# Mutating a minibinder against an AMP-binding enzyme domain

The target is an AMP-binding enzyme C-terminal domain-containing protein from unclassified Candidatus Hydrogenedentes.

Target sequence: MFKTGGENVFPCEIETVLEAHPAVLYSAVIAAPDNIYDEVAHAHVMVVPGAKVTVEELEAWCREHLASFRVPRILRIHPSLPLLASGKVDKLRLREMTEET

Starting binder sequence: SKEELYRRVADEISELFEGFLRSRNIAELDRLFEELKEELEKNGLKKAREVVEIRWEQIKKLAETGVDREQLELFARHASRVAKRMLARELSQ

Predicted starting complex, target first:
């Protein structure tokens, strides 16, 4: 859980919505710093091989199924995501990878 | 009760996806899938049914492409988790 502009945001709620999309295999939502809202959601998605889904399509999916304050500020599609042995996305490793910009 | 329904259906979800980890008998598991789908429909759990359908189709496609066994097992465990999360969300509405 983190707060966006004083609202509680649970990454698992966003991940559940994303992973209900037929093109999405894995997702991970991490909190990122924001000067105005304290923290905002960044979504990282791995899609089914060969799927023709765009970031814009997944963003529209989120707007259709989530309250506005829960919609990811940024959504990125990755060729792969780092996984833990449990099959969950390794968010610590993912955060390290994205901080390199 | 909703709690009993959750536990029963969550166990059936686990049996489908964890059964895949144990046996890989697709024909038998397709029967379990159809039974689970019928139960979800009967209880008005449309969103959970759609997620179970999506994840089961994804597993079968991945199995056909020859992805390595370890990756497929990780995905099956994840699919079970995702379906159970949607079940809980839908029952809470």
């Amino acid at each position: 859980m983190f707060k966006t502009g004083g609202e509680n945001v649970f990454p698992c709620e966003i991940e559940t919505v994303l992973e209900a999309h037929p093109a999405v295999l894995y997702s991970a939502v991490i909190a990122a710093p924001d000067n105005i809202y304290d923290e905002v959601a960044h979504a990282h998605v791995m899609v089914v091989p060969g799927a023709k889904v765009t970031v814009e399509e997944l963003e529209a999916w989120c707007r259709e199924h989530l309250a506005s304050f829960r919609v990811p500020r940024i959504l990125r599609i990755h060729p792969s995501l780092p996984l833990l042995a449990s099959g969950k996305v390794d968010k610590l490793r993912l955060r390290e990878m994205t901080e390199e910009t | 009760s909703k709690e009993e329904l959750y536990r029963r259906v969550a166990d059936e979800i686990s049996e489908l996806f964890e059964g895949f980890l144990r046996s890989r008998n697709i024909a038998e598991l397709d029967r379990l899938f159809e039974e689970l789908k019928e139960e979800l429909e009967k209880n008005g759990l449309k969103k959970a049914r759609e997620v179970v359908e999506i994840r089961w189709e994804q597993i079968k496609k991945l199995a056909e492409t020859g992805v390595d066994r370890e990756q497929l097992e990780l995905f099956a465990r994840h699919a079970s988790r995702v379906a159970k999360r949607m079940l809980a969300r839908e029952l809470s509405q």

All structures and binding changes described here are a computational model's predictions, not experimental observations.

## Helix 4 and the target loop around Gly87

Q: What does L74I, in helix 4 of the starting binder, do?

A: Predicted affinity decreases sharply, so the starting design remains the parent, the design on which mutations are made. Binder Leu74 rests against target Gly87, whereas isoleucine only grazes target Tyr26, Leu83 and Gly87. Binder Arg81 also loses its hydrogen bond to the backbone of target Ser86. Leucine and isoleucine are the same size, which suggests that shape matters beside this loop.

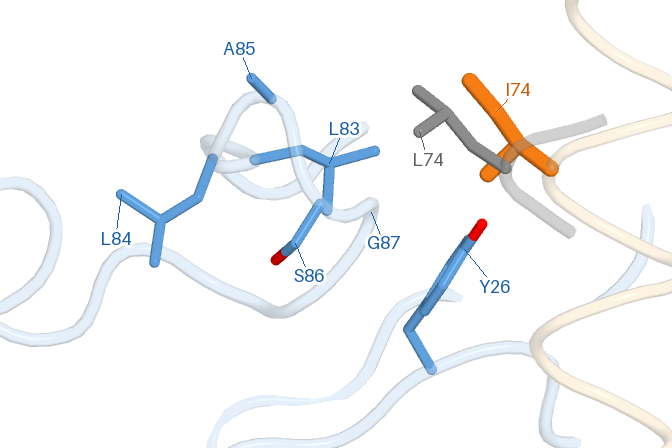
L74I beside target Tyr26 and Leu83 to Gly87, with the old side chain in gray, the new one in orange and target residues in blue. In every panel, a dashed line is a polar contact in that particular model; the text goes by what most predictions agree on, which may be fewer bonds.

Q: How does an aromatic ring fare at the same position, with L74F?

A: It scores far below the parent. Phenylalanine keeps the contact with target Gly87, adds one with Leu83 and forms a hydrogen bond from its own backbone to target Tyr26. Binder Lys61 also reaches target Val48. However, the bond from binder Arg81 to target Ser86 disappears again, so the ring may gain its contacts at the expense of a better fit along the loop.

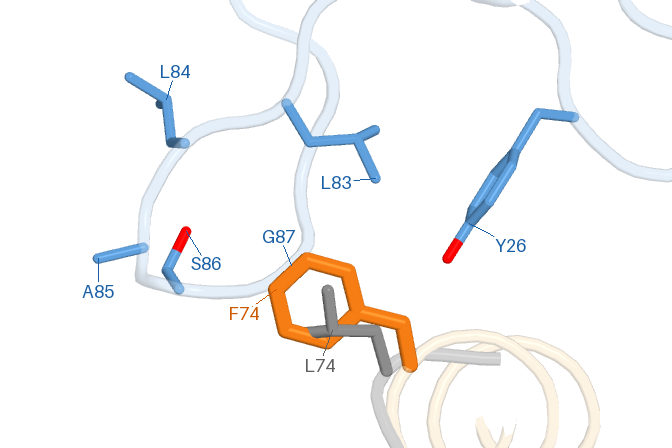
L74F with target Tyr26 and the stretch from Leu83 to Gly87.

## Around target Glu19 and Ala20

Q: What happens when R55E reverses a charge on binder helix 3?

A: The calculation strongly disfavors it. In the parent, Arg55 hydrogen-bonds to the backbone of target Glu19, Val24 and Leu25. With glutamate there, the model cannot place the binder with any certainty. Arginine can donate hydrogen bonds to backbone carbonyls and a carboxylate cannot, so the mutation probably removes an anchor.

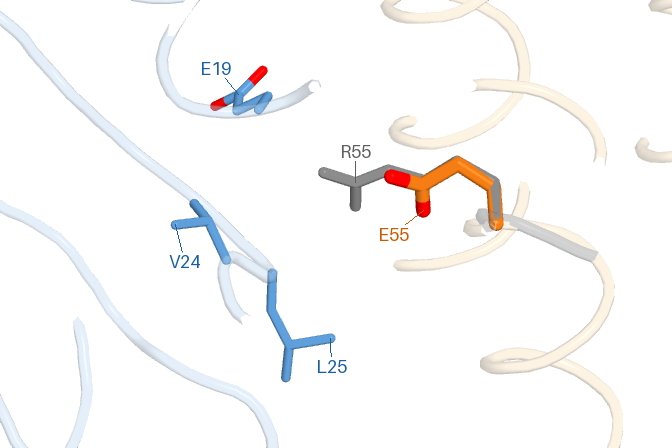
R55E laid onto the parent's pose, near target Glu19, Val24 and Leu25.

Q: And R85T, which puts a short polar side chain on helix 4?

A: This variant scores below the parent. Binder Arg85 forms salt bridges with target Glu15 and Glu19, which lie about a turn apart on a helix. Threonine gives these up and only brushes target Thr16. It appears to lack both the reach and the charge that suit this acidic patch.

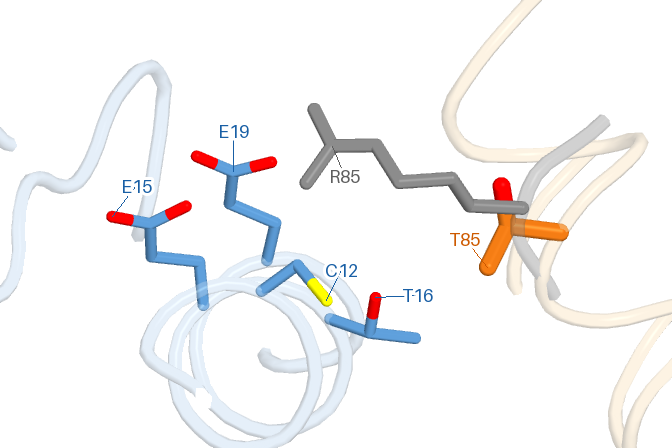
R85T facing target Cys12, Glu15, Thr16 and Glu19.

Q: What comes of enlarging a hydrophobic side chain on helix 3 with V51L?

A: Predicted affinity decreases. Binder Val51 sits against target Ala20, but the longer leucine makes only glancing contact with target Glu19 and Ala20. Elsewhere, binder Leu74 picks up target Leu83. Compact valine seems the better match for the small surface that alanine offers.

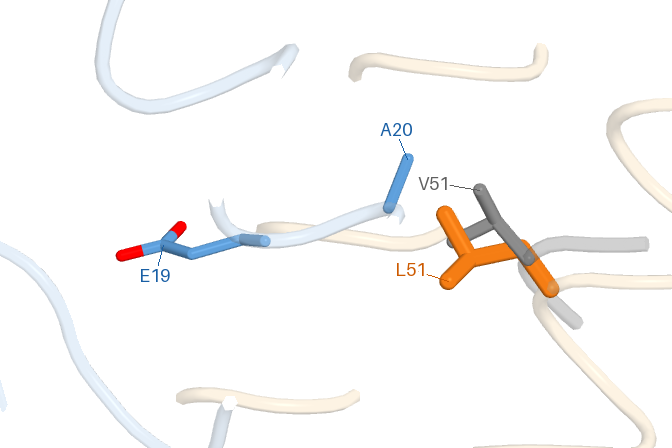
V51L next to target Glu19 and Ala20.

## The edge at target Thr16

Q: How does M86K, adding a positive charge to helix 4, compare with the parent?

A: It is disfavored by the calculation. Binder Met86 lightly touches target Thr16 and Ala20, and lysine retains only the faint contact with Thr16. Neither target residue offers a negative charge, so lysine may be giving up a little hydrophobic contact for nothing in return.

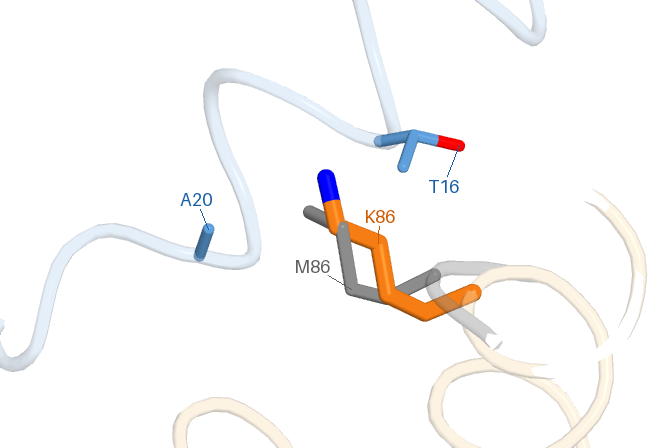
M86K near target Thr16 and Ala20.

Q: What if the position stays hydrophobic, with M86L?

A: The design scores below the parent. Leucine settles more firmly on target Thr16 than methionine does, although the light touch on Ala20 goes. Closer packing on Thr16 is evidently not enough, and methionine's flexible, unbranched chain may fit this edge more easily.

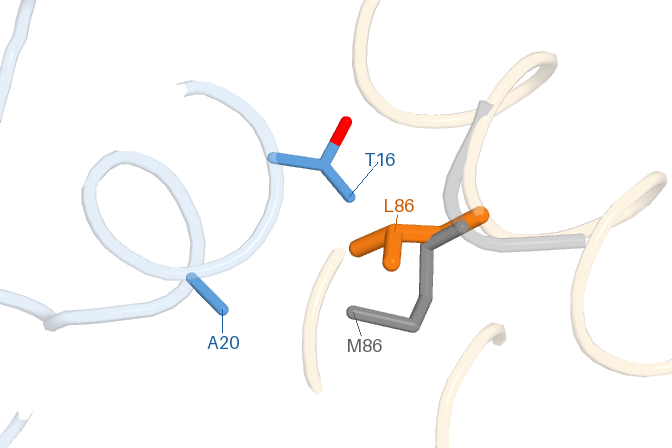
M86L alongside target Thr16 and Ala20.

Q: What about an aromatic side chain there, with M86Y?

A: Predicted affinity decreases by a large margin. Tyrosine also lies against target Thr16 and lacks methionine's contact with Ala20. That loss is shared with lysine and leucine, so the contacts do not explain the larger penalty. The ring's bulk is one possible cause.

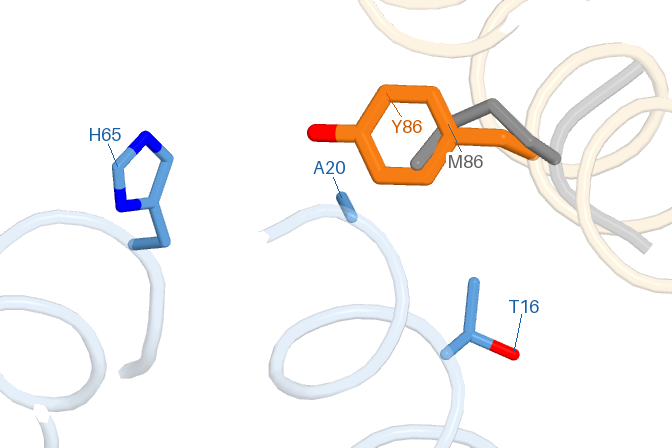
M86Y with target Thr16, Ala20 and His65.

## The target's Gly87 loop and Leu25 strand

Q: Back at binder position 74, what is the effect of L74T?

A: The calculation disfavors it. Threonine lies against target Gly87 as leucine does, though it offers less nonpolar surface, which may account for the drop. Binder Arg81 keeps its bond to target Ser86 in this trial. That could be why threonine costs less than isoleucine or phenylalanine.

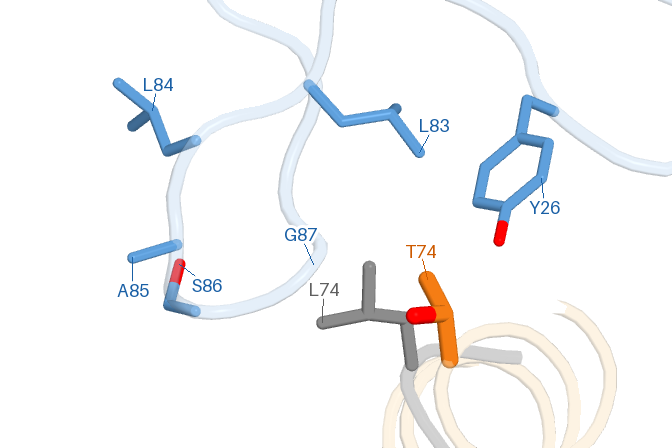
L74T beside target Tyr26 and Leu83 to Gly87.

Q: How does F75M, trading a ring on helix 4 for a flexible chain, turn out?

A: It scores below the parent. Binder Phe75 covers both Leu25 and Tyr26 on a target strand, while methionine reaches only Leu25. Binder His78 gains a hydrogen bond to the backbone of target Leu25, but this apparently does not make up for losing the broad aromatic face against Tyr26.

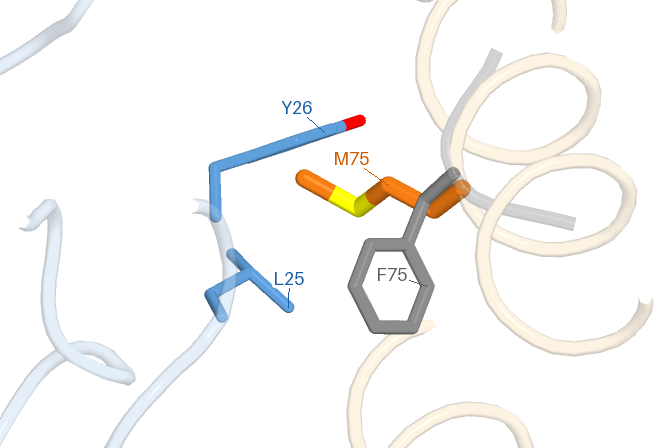
F75M against target Leu25 and Tyr26.

Q: What does R55D, a short acidic side chain on helix 3, do?

A: Predicted affinity decreases steeply. Where binder Arg55 bonds to the backbone of target Glu19, Val24 and Leu25, aspartate leaves the model without a reliable binding arrangement, just as glutamate does. Both acids remove hydrogen-bond donors and could also repel target Glu19, and these trials cannot separate the two effects.

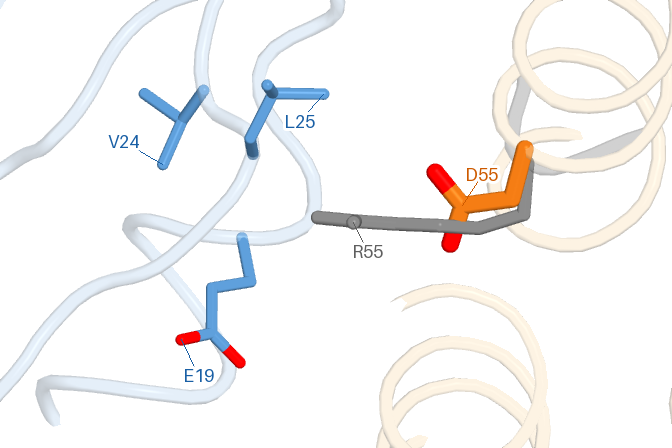
R55D superimposed on the parent's pose, with target Glu19, Val24 and Leu25.

## Target Pro22 and the neighboring acidic helix

Q: What follows when I54G removes a side chain from helix 3?

A: The variant is disfavored by the calculation. Binder Ile54 leans on the nonpolar ring of target Pro22, and glycine makes no lasting contact with the target. The lost packing is a likely cause, and glycine's flexibility may also make the binder helix less stable.

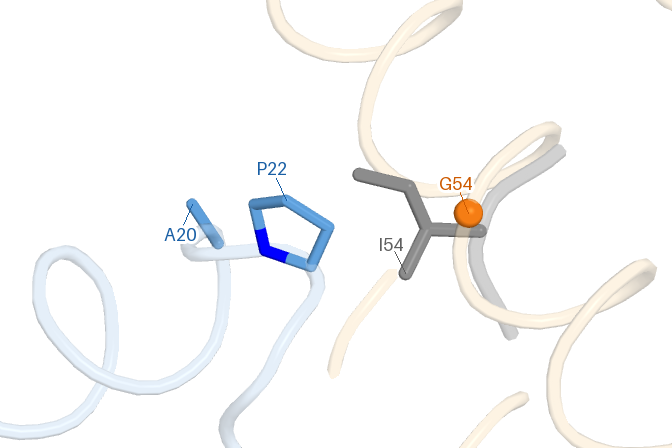
I54G near target Ala20 and Pro22.

Q: How does R85L, a hydrophobic residue facing the acidic helix, fare?

A: It scores below the parent. The salt bridges from binder Arg85 to target Glu15 and Glu19 vanish, and leucine merely skims Thr16. Binder Arg55 forms a new salt bridge with target Glu19, without restoring the predicted affinity. Since polar threonine and nonpolar leucine both fall short, a long, positively charged side chain is probably what counts here.

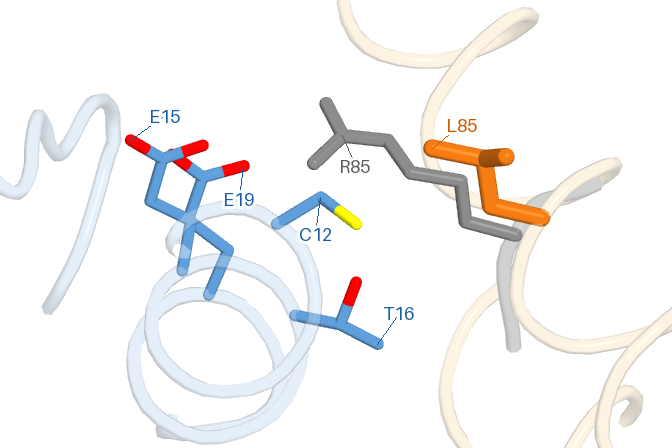
R85L opposite target Cys12, Glu15, Thr16 and Glu19.

Q: What happens when Q58M replaces an amide on helix 3 with a thioether?

A: Predicted affinity increases, and this design becomes the parent. Binder Gln58 hydrogen-bonds to the backbone of target Pro22 and contacts Leu25 and Val48. Methionine gives up that bond and nestles against target Pro22 and Leu25. Elsewhere, binder Arg89 gains a hydrogen bond to the backbone of target His65.

The target side chains around position 58 are largely nonpolar, so methionine may suit them better than an amide that has to shed water to bind. The new Arg89 bond may contribute too.

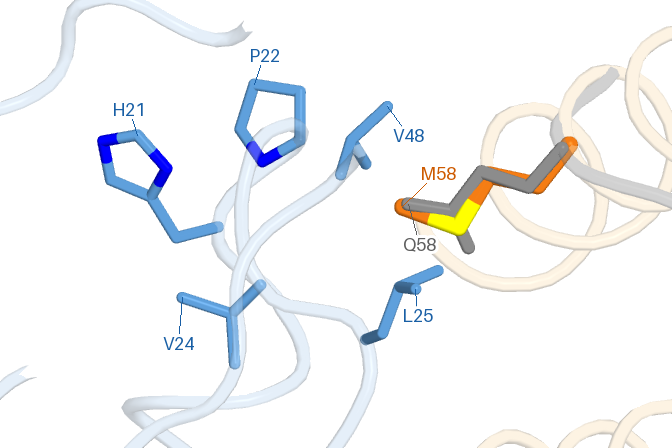
Q58M among target His21, Pro22, Val24, Leu25 and Val48.

## Behind the interface, on helix 1

Q: With Q58M carried forward, what does L16A do?

A: It is favored by the calculation, making Q58M/L16A the parent. Neither leucine nor alanine at binder position 16 has a persistent contact with the target, so the contacts do not explain the gain. Alanine forms helices readily, and a smaller side chain might change how the binder's helices settle together, but that is conjecture.

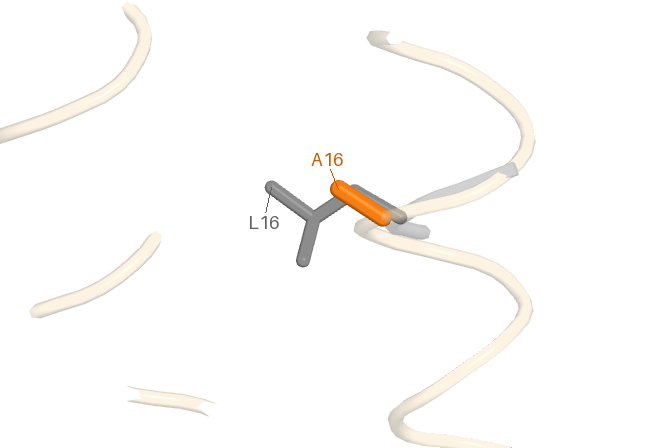
L16A on binder helix 1, with no target residue close enough to be drawn.

## Helix 4 against target Leu25 and Tyr26

Q: On the Q58M/L16A parent, what is the effect of adding a hydroxyl with F75Y?

A: The variant scores far below the parent and is not kept. Tyrosine lies against target Leu25 and Tyr26, as phenylalanine does. Binder His78, however, loses its hydrogen bond to target Glu19 and gains one to the backbone of target Leu25.

On the earlier parent, F75M gains that same backbone bond without losing the one to Glu19, and it costs less. The broken Glu19 bond may therefore matter here, as may placing a hydroxyl in a nonpolar contact.

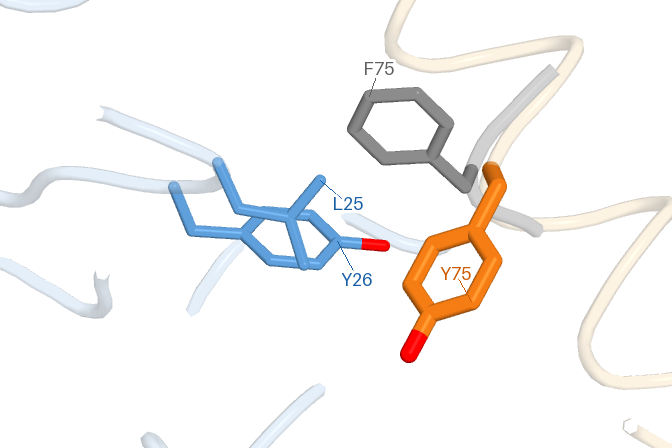
F75Y beside target Leu25 and Tyr26.

## What this target wants from a binder

The best design overall is Q58M/L16A. It scores far above the starting binder, and its interface is predicted with confidence.

Final binder sequence: SKEELYRRVADEISEAFEGFLRSRNIAELDRLFEELKEELEKNGLKKAREVVEIRWEMIKKLAETGVDREQLELFARHASRVAKRMLARELSQ

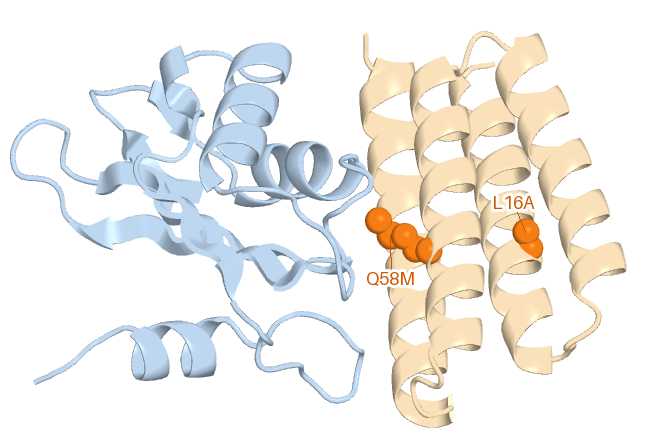
The whole final complex, with the target in pale blue, the binder in pale orange and the side chains changed by Q58M/L16A as orange spheres.

Binder helices 3 and 4 carry the modelled interface. The predictions favor arginine at position 55, bonding to the backbone of target Glu19, Val24 and Leu25, and at position 85, pairing with target Glu15 and Glu19. They also appear to favor preserving the hydrogen bonds from binder His78 to target Glu19 and from binder Arg81 to target Ser86. Neither residue is mutated directly, but losing either bond accompanies a large drop.

Around these polar contacts, the predictions favor hydrophobic side chains of particular shapes: binder Val51 on target Ala20, Ile54 on target Pro22, Leu74 on target Gly87, and Phe75 across target Leu25 and Tyr26. Methionine is preferred at binder position 86, beside target Thr16, and at position 58, where it meets target Pro22, Leu25 and Val48 in the final design. Away from the interface, alanine is favored over leucine at binder position 16.

The calculation argues most strongly against acids at binder position 55, isoleucine or phenylalanine at 74, and tyrosine at 75 or 86. It also disfavors removing the charge at 85 or the side chain at 54. Extra contacts alone are a poor guide, since several variants gain them while predicted affinity decreases.